Interviewer: How does a small protein grip a site that mixes greasy side chains with arginines, lysines and exposed backbone? That is the problem posed by our target, structural protein P5.

Its sequence is: MSRGLANNNPGNIRRSKVRYKGEVQPSRDPSFKQFESPAWGYRAVFMLLHTYRVRHGLRTIREMISRWAPPSENHTEAYIRAVAADTGIGPDEALDTLDPATMVPVAAAISRVENGTVANPDEIRRGWELFTT

The starting design, a 66-residue minibinder, is: GAKDDTDAPKVELDASDFESEEDARLFKKRAKKNDYATIEEEDGIYYLVEINGEIYWVLFVDIEEQ

Modelled complex:
Amino acid sequence: MSRGLANNNPGNIRRSKVRYKGEVQPSRDPSFKQFESPAWGYRAVFMLLHTYRVRHGLRTIREMISRWAPPSENHTEAYIRAVAADTGIGPDEALDTLDPATMVPVAAAISRVENGTVANPDEIRRGWELFTT
Amino acid sequence: GAKDDTDAPKVELDASDFESEEDARLFKKRAKKNDYATIEEEDGIYYLVEINGEIYWVLFVDIEEQ
């Protein structure tokens, strides 16, 4: 089991002052957030990507992944290509972060890259429901 | 893994920012119920709130809950 999945944090969101609903405090992981369930972890992924769009003007897979997994610590171009390939969305195509037909596949791709295993679609869908309510 | 970049502008709201004290209390109640994220600072807890398509960290000042 990957570190991210053990933390119910499929996006491997780092510890910070920001507290998401469903986050466990303190996290048992010294570097990464921990959530009560995978659904809460996916909700945080959706919320952070929506914040990227609304606050930072990031609109595409390339832009979002470049911030999510910057080249200083990651193989960012490979990550971008993997997400684009998994979703069938061009890496420079504008995303609607409030459209589940777009963002559920994007979150699944992020989870697969971060954790090395195919994401559970029921957990992602539950996370989307939490994000929208 | 991702860094948390919820670096939205901070604003303080009090009853004078609303048409009535009741409007202020209802707004605060909804923000706390729907809290997508929070930050605790020395002056209080800020709630992440989307207003007209823009995201803010909101501190509610002297607004009583029911």

Designer: It has to cover nonpolar surface while giving any buried polar group a partner. Every structure and outcome here is computed, and none is measured.

Interviewer: The first trial is T6M+Y36F. What do those binder residues touch?

Designer: Loop residue Thr6 rests on the target's Val18. Tyr36, in the second strand, contacts target Arg43 and Met47, with a backbone hydrogen bond to the arginine. Predicted affinity holds level, so the starting design remains the working design. Met6 also reaches target Tyr20, Met47, Leu48 and Thr51, but Phe36 keeps only Met47, and binder Ala37 leaves Tyr20. Gains and losses may cancel.

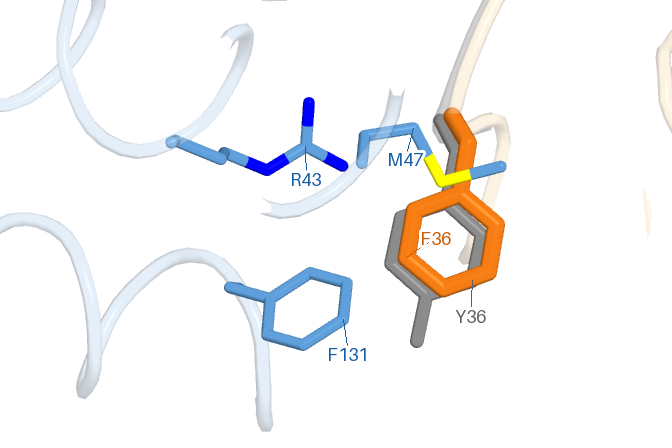
Y36F beside target Arg43, Met47 and Phe131, with the old side chain gray, the new one orange and target residues blue. In every panel, a dashed line is a polar contact in that particular model; the text goes by what most predictions agree on, which may be fewer bonds.

Interviewer: What about A2Q?

Designer: Ala2, in the binder's opening loop, lies against target Trp68 and bonds backbone to backbone with Asn12, Arg14 and Trp68. The variant is predicted to bind worse, with no reliable placement on the target. A long polar side chain may fit poorly where the backbones come so close.

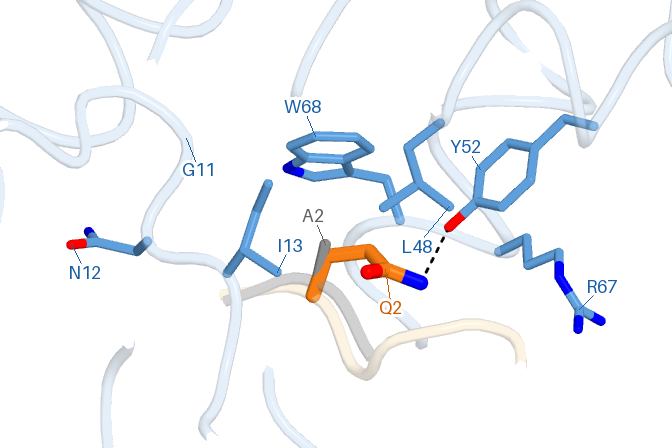
A2Q with target Asn12, Ile13 and Trp68.

Interviewer: And A37S?

Designer: Ala37, in the second strand, sits against target Tyr20. Predicted affinity falls, and the complex becomes uncertain. Serine adds only a hydroxyl, so this spot probably prefers a nonpolar group.

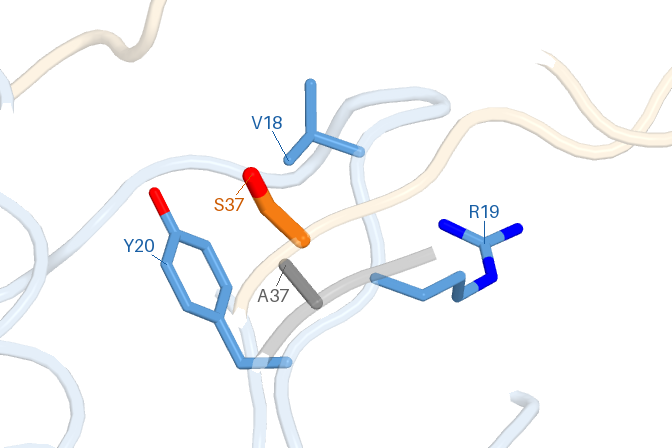
A37S near target Val18, Arg19 and Tyr20.

Interviewer: What happens with A8S+D35E?

Designer: Both are loop residues. Ala8 grazes target Arg55, while Asp35 brushes Lys21 and Arg43. Predicted binding is about the same, and neither substitution is kept. Glu35 settles on target Lys21, and binder Lys3 meets Arg14. Binder Asp5 reaches Thr51 but loses its salt bridge to Arg67, perhaps an even trade.

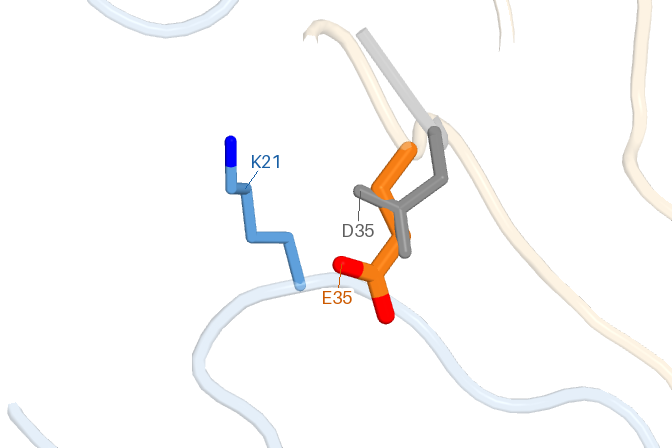
D35E beside target Lys21.

Interviewer: How does A2W+I39L fare?

Designer: Ala2 is the contact with target Trp68, and Ile39, in the second strand, covers target Lys17 and Val18. The pair is predicted to bind worse, and its position is unresolved. Tryptophan may be too bulky, though leucine's different branching could also matter.

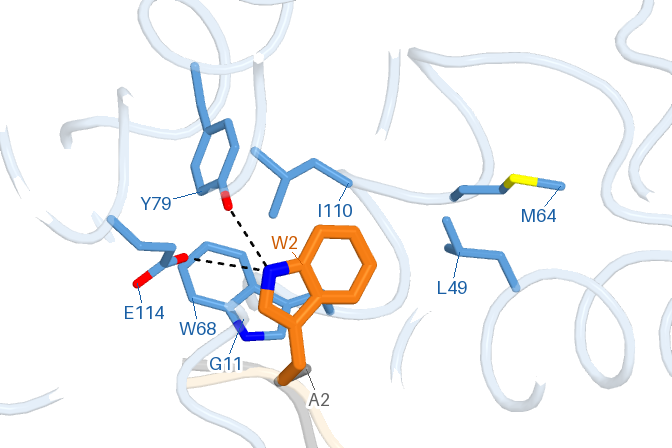
A2W among target Gly11, Met64, Trp68 and Tyr79.

Interviewer: What does T6Y do?

Designer: It replaces the threonine touching target Val18. Predicted affinity hardly moves, so Thr6 stays. Tyr6 adds contacts with target Tyr20, Leu48 and Thr51, including a hydrogen bond to Tyr20, and binder Asp4 reaches Ile13 and Leu48. As with methionine, the extra contact brings no evident benefit.

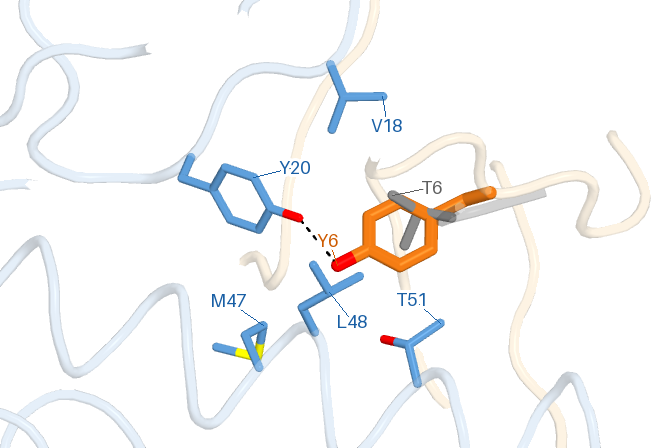
T6Y with target Val18, Tyr20, Leu48 and Thr51.

Interviewer: And Y36F+A37L?

Designer: These strand neighbors cover target Arg43 and Met47, and Tyr20, respectively. Predicted affinity drops, and no dependable complex emerges. Phe36 is tolerated alongside Met6, so I suspect that leucine crowds the alanine's spot.

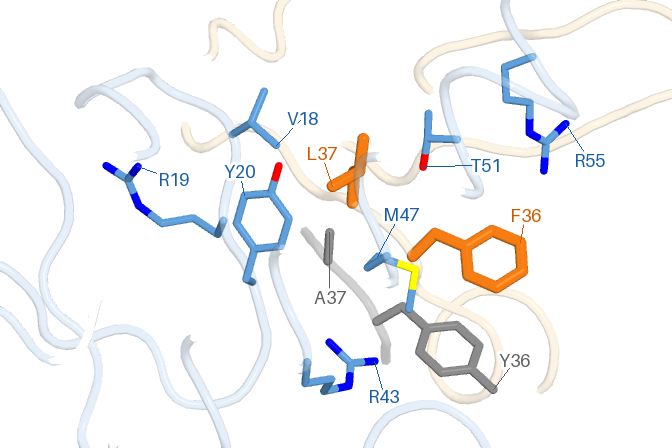
Y36F+A37L near target Tyr20, Arg43 and Met47.

Interviewer: What about D5L+T38Q?

Designer: Loop residue Asp5 touches target His56 and forms a salt bridge with Arg67. Thr38 pairs its strand backbone with target Arg19. This variant is predicted to bind worse, and its placement is doubtful. Leucine cannot form that bridge, and glutamine favors strands less than threonine, so either could be responsible.

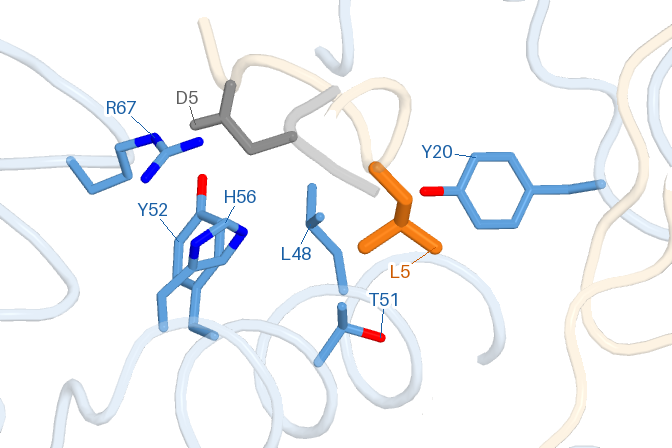
D5L with target Tyr52, His56 and Arg67.

Interviewer: How about D4P+D35P?

Designer: Asp4 lies against target Ser16, Val18 and Tyr20, hydrogen bonding to the serine and tyrosine. Asp35 only skims Lys21 and Arg43. Predicted affinity rises sharply, and this becomes the working design.

Pro4 nestles against target Ile13, Val18 and Tyr20, and Pro35 takes over the backbone bond to Arg43 from binder Tyr36. Binder Asn34 now bonds to Arg43 and touches Thr133, and Lys3 meets Arg14, though Ala2 loses its bond to Asn12. The prolines may stiffen both loops, and Pro4 removes a charge from a greasy patch. This trial cannot divide the credit.

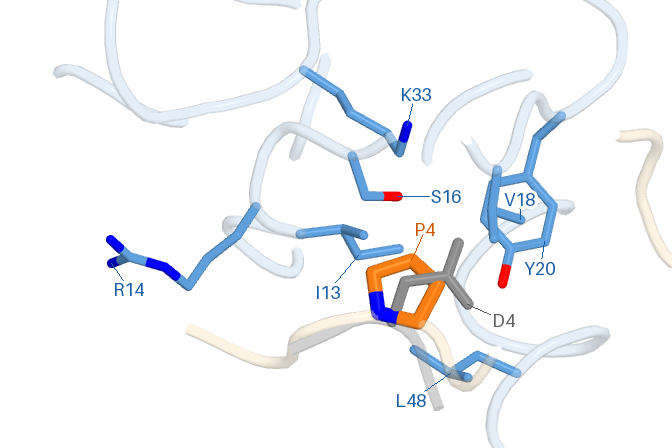
D4P with target Ile13, Ser16, Val18 and Tyr20.

Interviewer: From there, what does K33N+Y36L do?

Designer: Lys33, in the binder's first helix, makes a backbone hydrogen bond to target Lys21. Tyr36 now touches target Met47 and His50, hydrogen bonding to the histidine. The pair is predicted to bind better, and both join the working design. Asn33 keeps the backbone bond, while Leu36 touches only Met47. The contacts don't explain the gain, though removing a positive charge near target Lys21 might help.

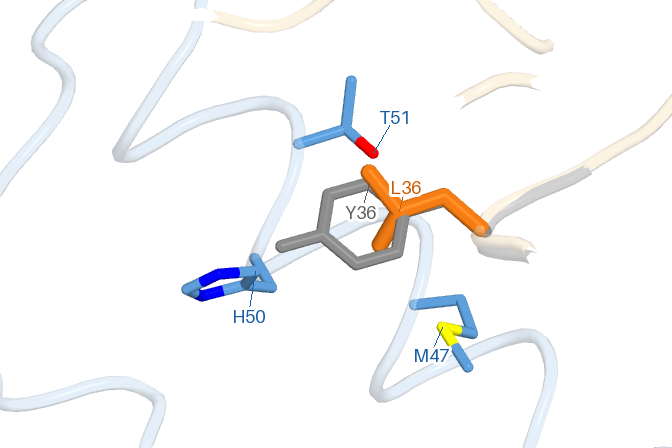
Y36L beside target Met47, His50 and Thr51.

Interviewer: And P35Q?

Designer: Pro35 holds target Arg43 through its backbone. With glutamine, predicted affinity falls steeply. Gln35 keeps that bond and touches Lys21, but binder Asn34 loses its hydrogen bonds to target Arg43 and the Phe131 backbone, along with its Thr133 contact. Proline's rigidity probably holds its neighbor in place.

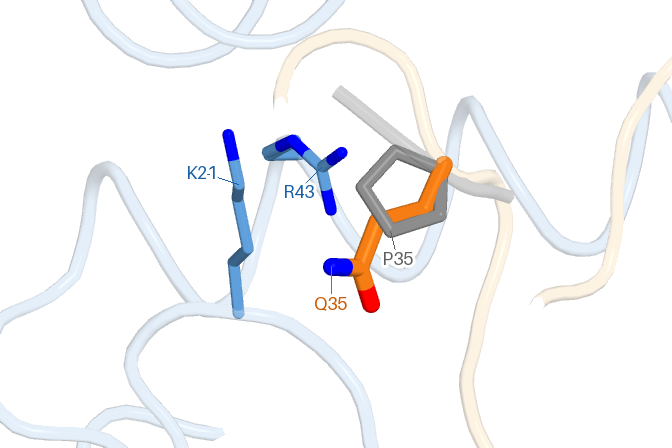
P35Q with target Lys21 and Arg43.

Interviewer: What comes of D5S+L48D?

Designer: Asp5 hydrogen bonds to target His56 and pairs with Arg67. The binder's own Leu48, in the third strand, just grazes target Thr51. The variant is predicted to bind far worse. Ser5 makes only glancing contacts, and Asp48 forms a salt bridge with target Arg55 while binder Asp7 loses its own. Small packing gains at binder positions 3, 4 and 8 don't compensate. The lost bridges may be the cost, or aspartate may unsettle the strand.

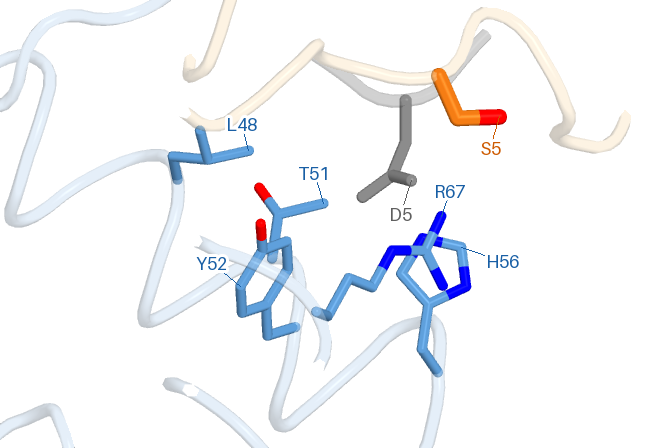
D5S near target Tyr52, His56 and Arg67.

Interviewer: What about A2Q+E50D?

Designer: Ala2 bonds to the backbone of target Arg14 and Trp68. Glu50, in the third strand, hydrogen bonds to target His50 and touches Val54. Predicted affinity drops a long way, with no trustworthy arrangement of the chains. A2Q is unfavorable alone, so the shorter acid's share is unknown.

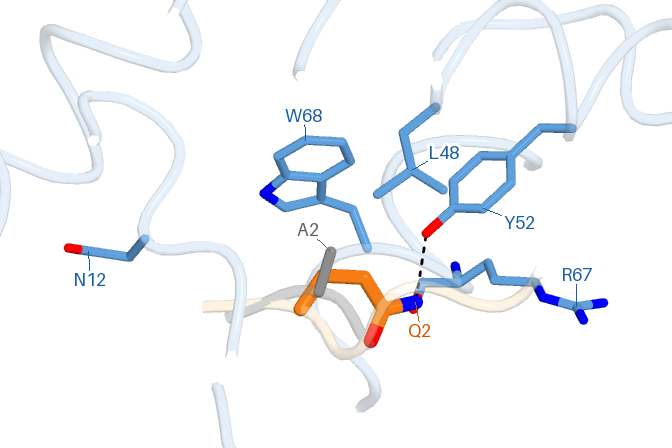
A2Q with target Asn12, Tyr52 and Trp68.

Interviewer: And N34V+L36Q?

Designer: Loop residue Asn34 links target Arg43, Phe131 and Thr133, while Leu36 rests on Met47. The pair is predicted to bind much worse, and the complex is uncertain. Valine's side chain cannot hydrogen bond, and glutamine brings polarity to a greasy contact. Either mismatch might suffice.

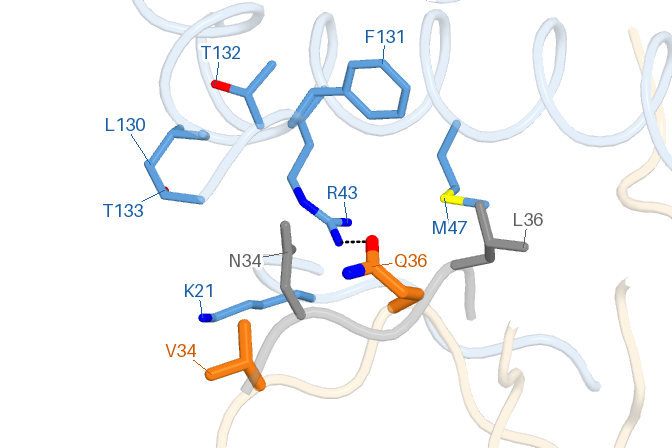
N34V+L36Q with target Arg43, Met47, Phe131 and Thr133.

Interviewer: How does N34I+A37W do?

Designer: It replaces that same linking asparagine and the alanine on target Tyr20. Predicted affinity plunges, and the binder cannot be placed reliably. Isoleucine lacks the amide, and tryptophan probably overfills the space, but their effects are not separated.

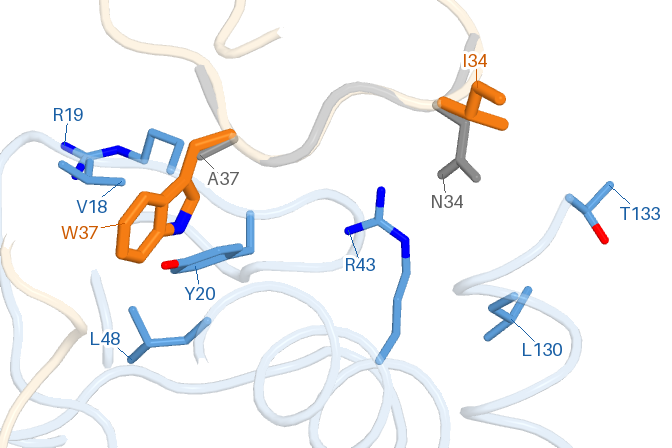
N34I+A37W laid onto the earlier design's pose, near target Tyr20, Arg43 and Thr133.

Interviewer: What about A2H+D7G?

Designer: Ala2 sits on target Trp68. Asp7, in the same loop, holds target Arg55 by a salt bridge and a backbone hydrogen bond. This variant is predicted to bind far worse, with its position in doubt. Histidine may crowd the site, while glycine removes the charge and likely loosens the loop.

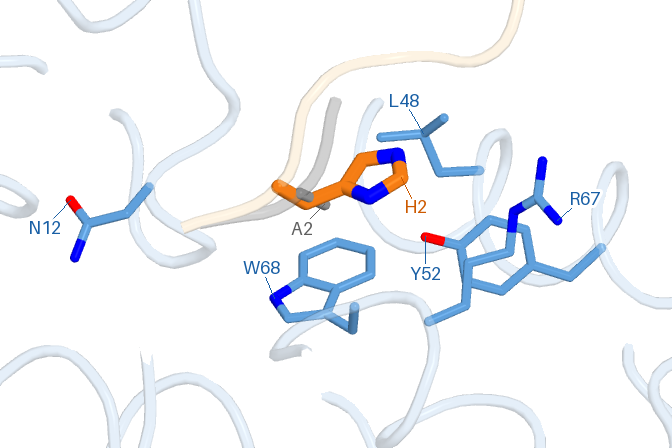
A2H among target Asn12, Tyr52 and Trp68.

Interviewer: And A2P?

Designer: Again the alanine touches target Trp68 and pairs with the Arg14 and Trp68 backbone. Predicted affinity rises, and Pro2 enters the working design. It keeps the Arg14 bond, gives up the one to Trp68, and packs against target Ile13, Leu48 and Trp68. Binder Lys3, Pro4 and Asp7 gain contacts with Ser16, Leu48 and His56, respectively. A compact nonpolar ring seems to fit where glutamine, histidine and tryptophan may be too large or polar.

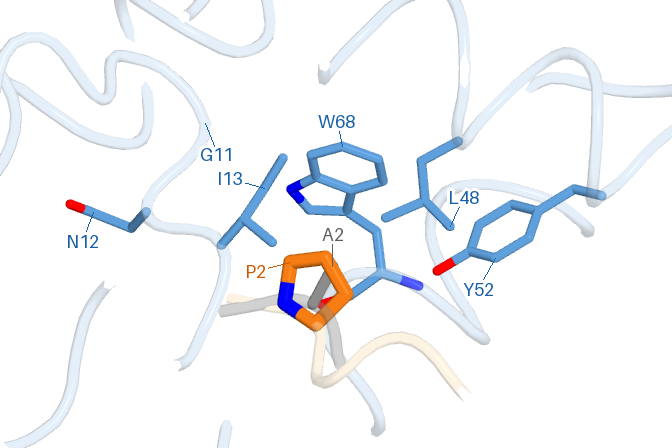
A2P with target Ile13, Leu48 and Trp68.

Interviewer: What does P9E do?

Designer: Loop residue Pro9 only brushes target Arg55. Predicted binding is essentially unchanged, so the proline stays. Glu9 finds no lasting partner, and binder Asp7 loses its Arg55 salt bridge and His56 contact, which suggests those are dispensable here.

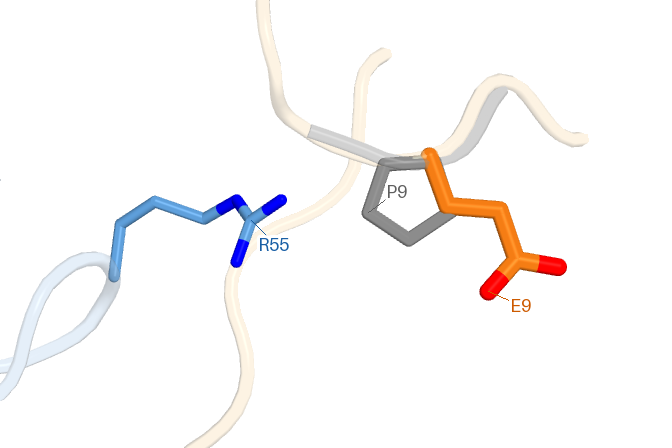
P9E beside target Arg55.

Interviewer: Which design is best overall?

Designer: The one carrying A2P+D4P+K33N+D35P+Y36L. It is predicted to bind far better than the start, with a confidently modelled interface.

Its sequence is: GPKPDTDAPKVELDASDFESEEDARLFKKRAKNNPLATIEEEDGIYYLVEINGEIYWVLFVDIEEQ

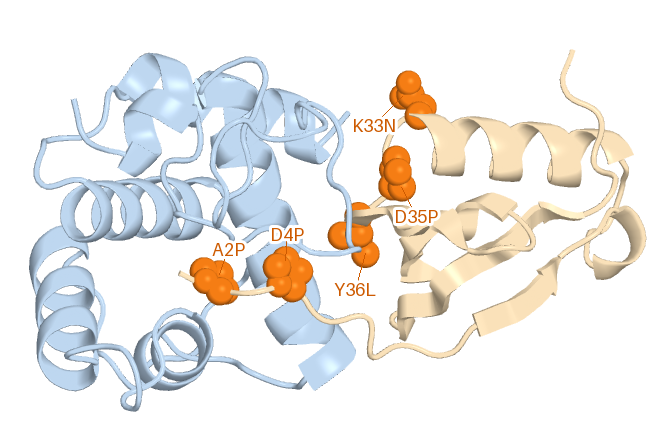
The whole final complex, with the target pale blue, the binder pale orange and side chains that differ from the start as orange spheres.

Interviewer: So what does this target want from a binder?

Designer: The predictions favor compact, rigid, nonpolar residues at binder positions 2 and 4, against the target patch of Ile13, Val18, Tyr20, Leu48 and Trp68. They also favor Pro35 beside Asn34, whose amide can hydrogen bond near target Arg43 and Phe131. Asn33 and Leu36 are favored as a pair, with the leucine on target Met47.

The binder's strands keep little Ala37 on target Tyr20, the Thr38 backbone on Arg19, Ile39 on Val18 and Ile55 on Thr51 and Val54. Binder acids Asp5, Asp7, Glu41 and Glu50 meet target Arg67, Arg55, Lys17 and His50, though none is tested alone.

The predictions argue against long or bulky side chains at position 2, a hydroxyl at 37 and glutamine in place of Pro35. Less certainly, since those substitutions come in pairs, they discourage bulk at 37, greasy residues at 34 and removing the acid at 5.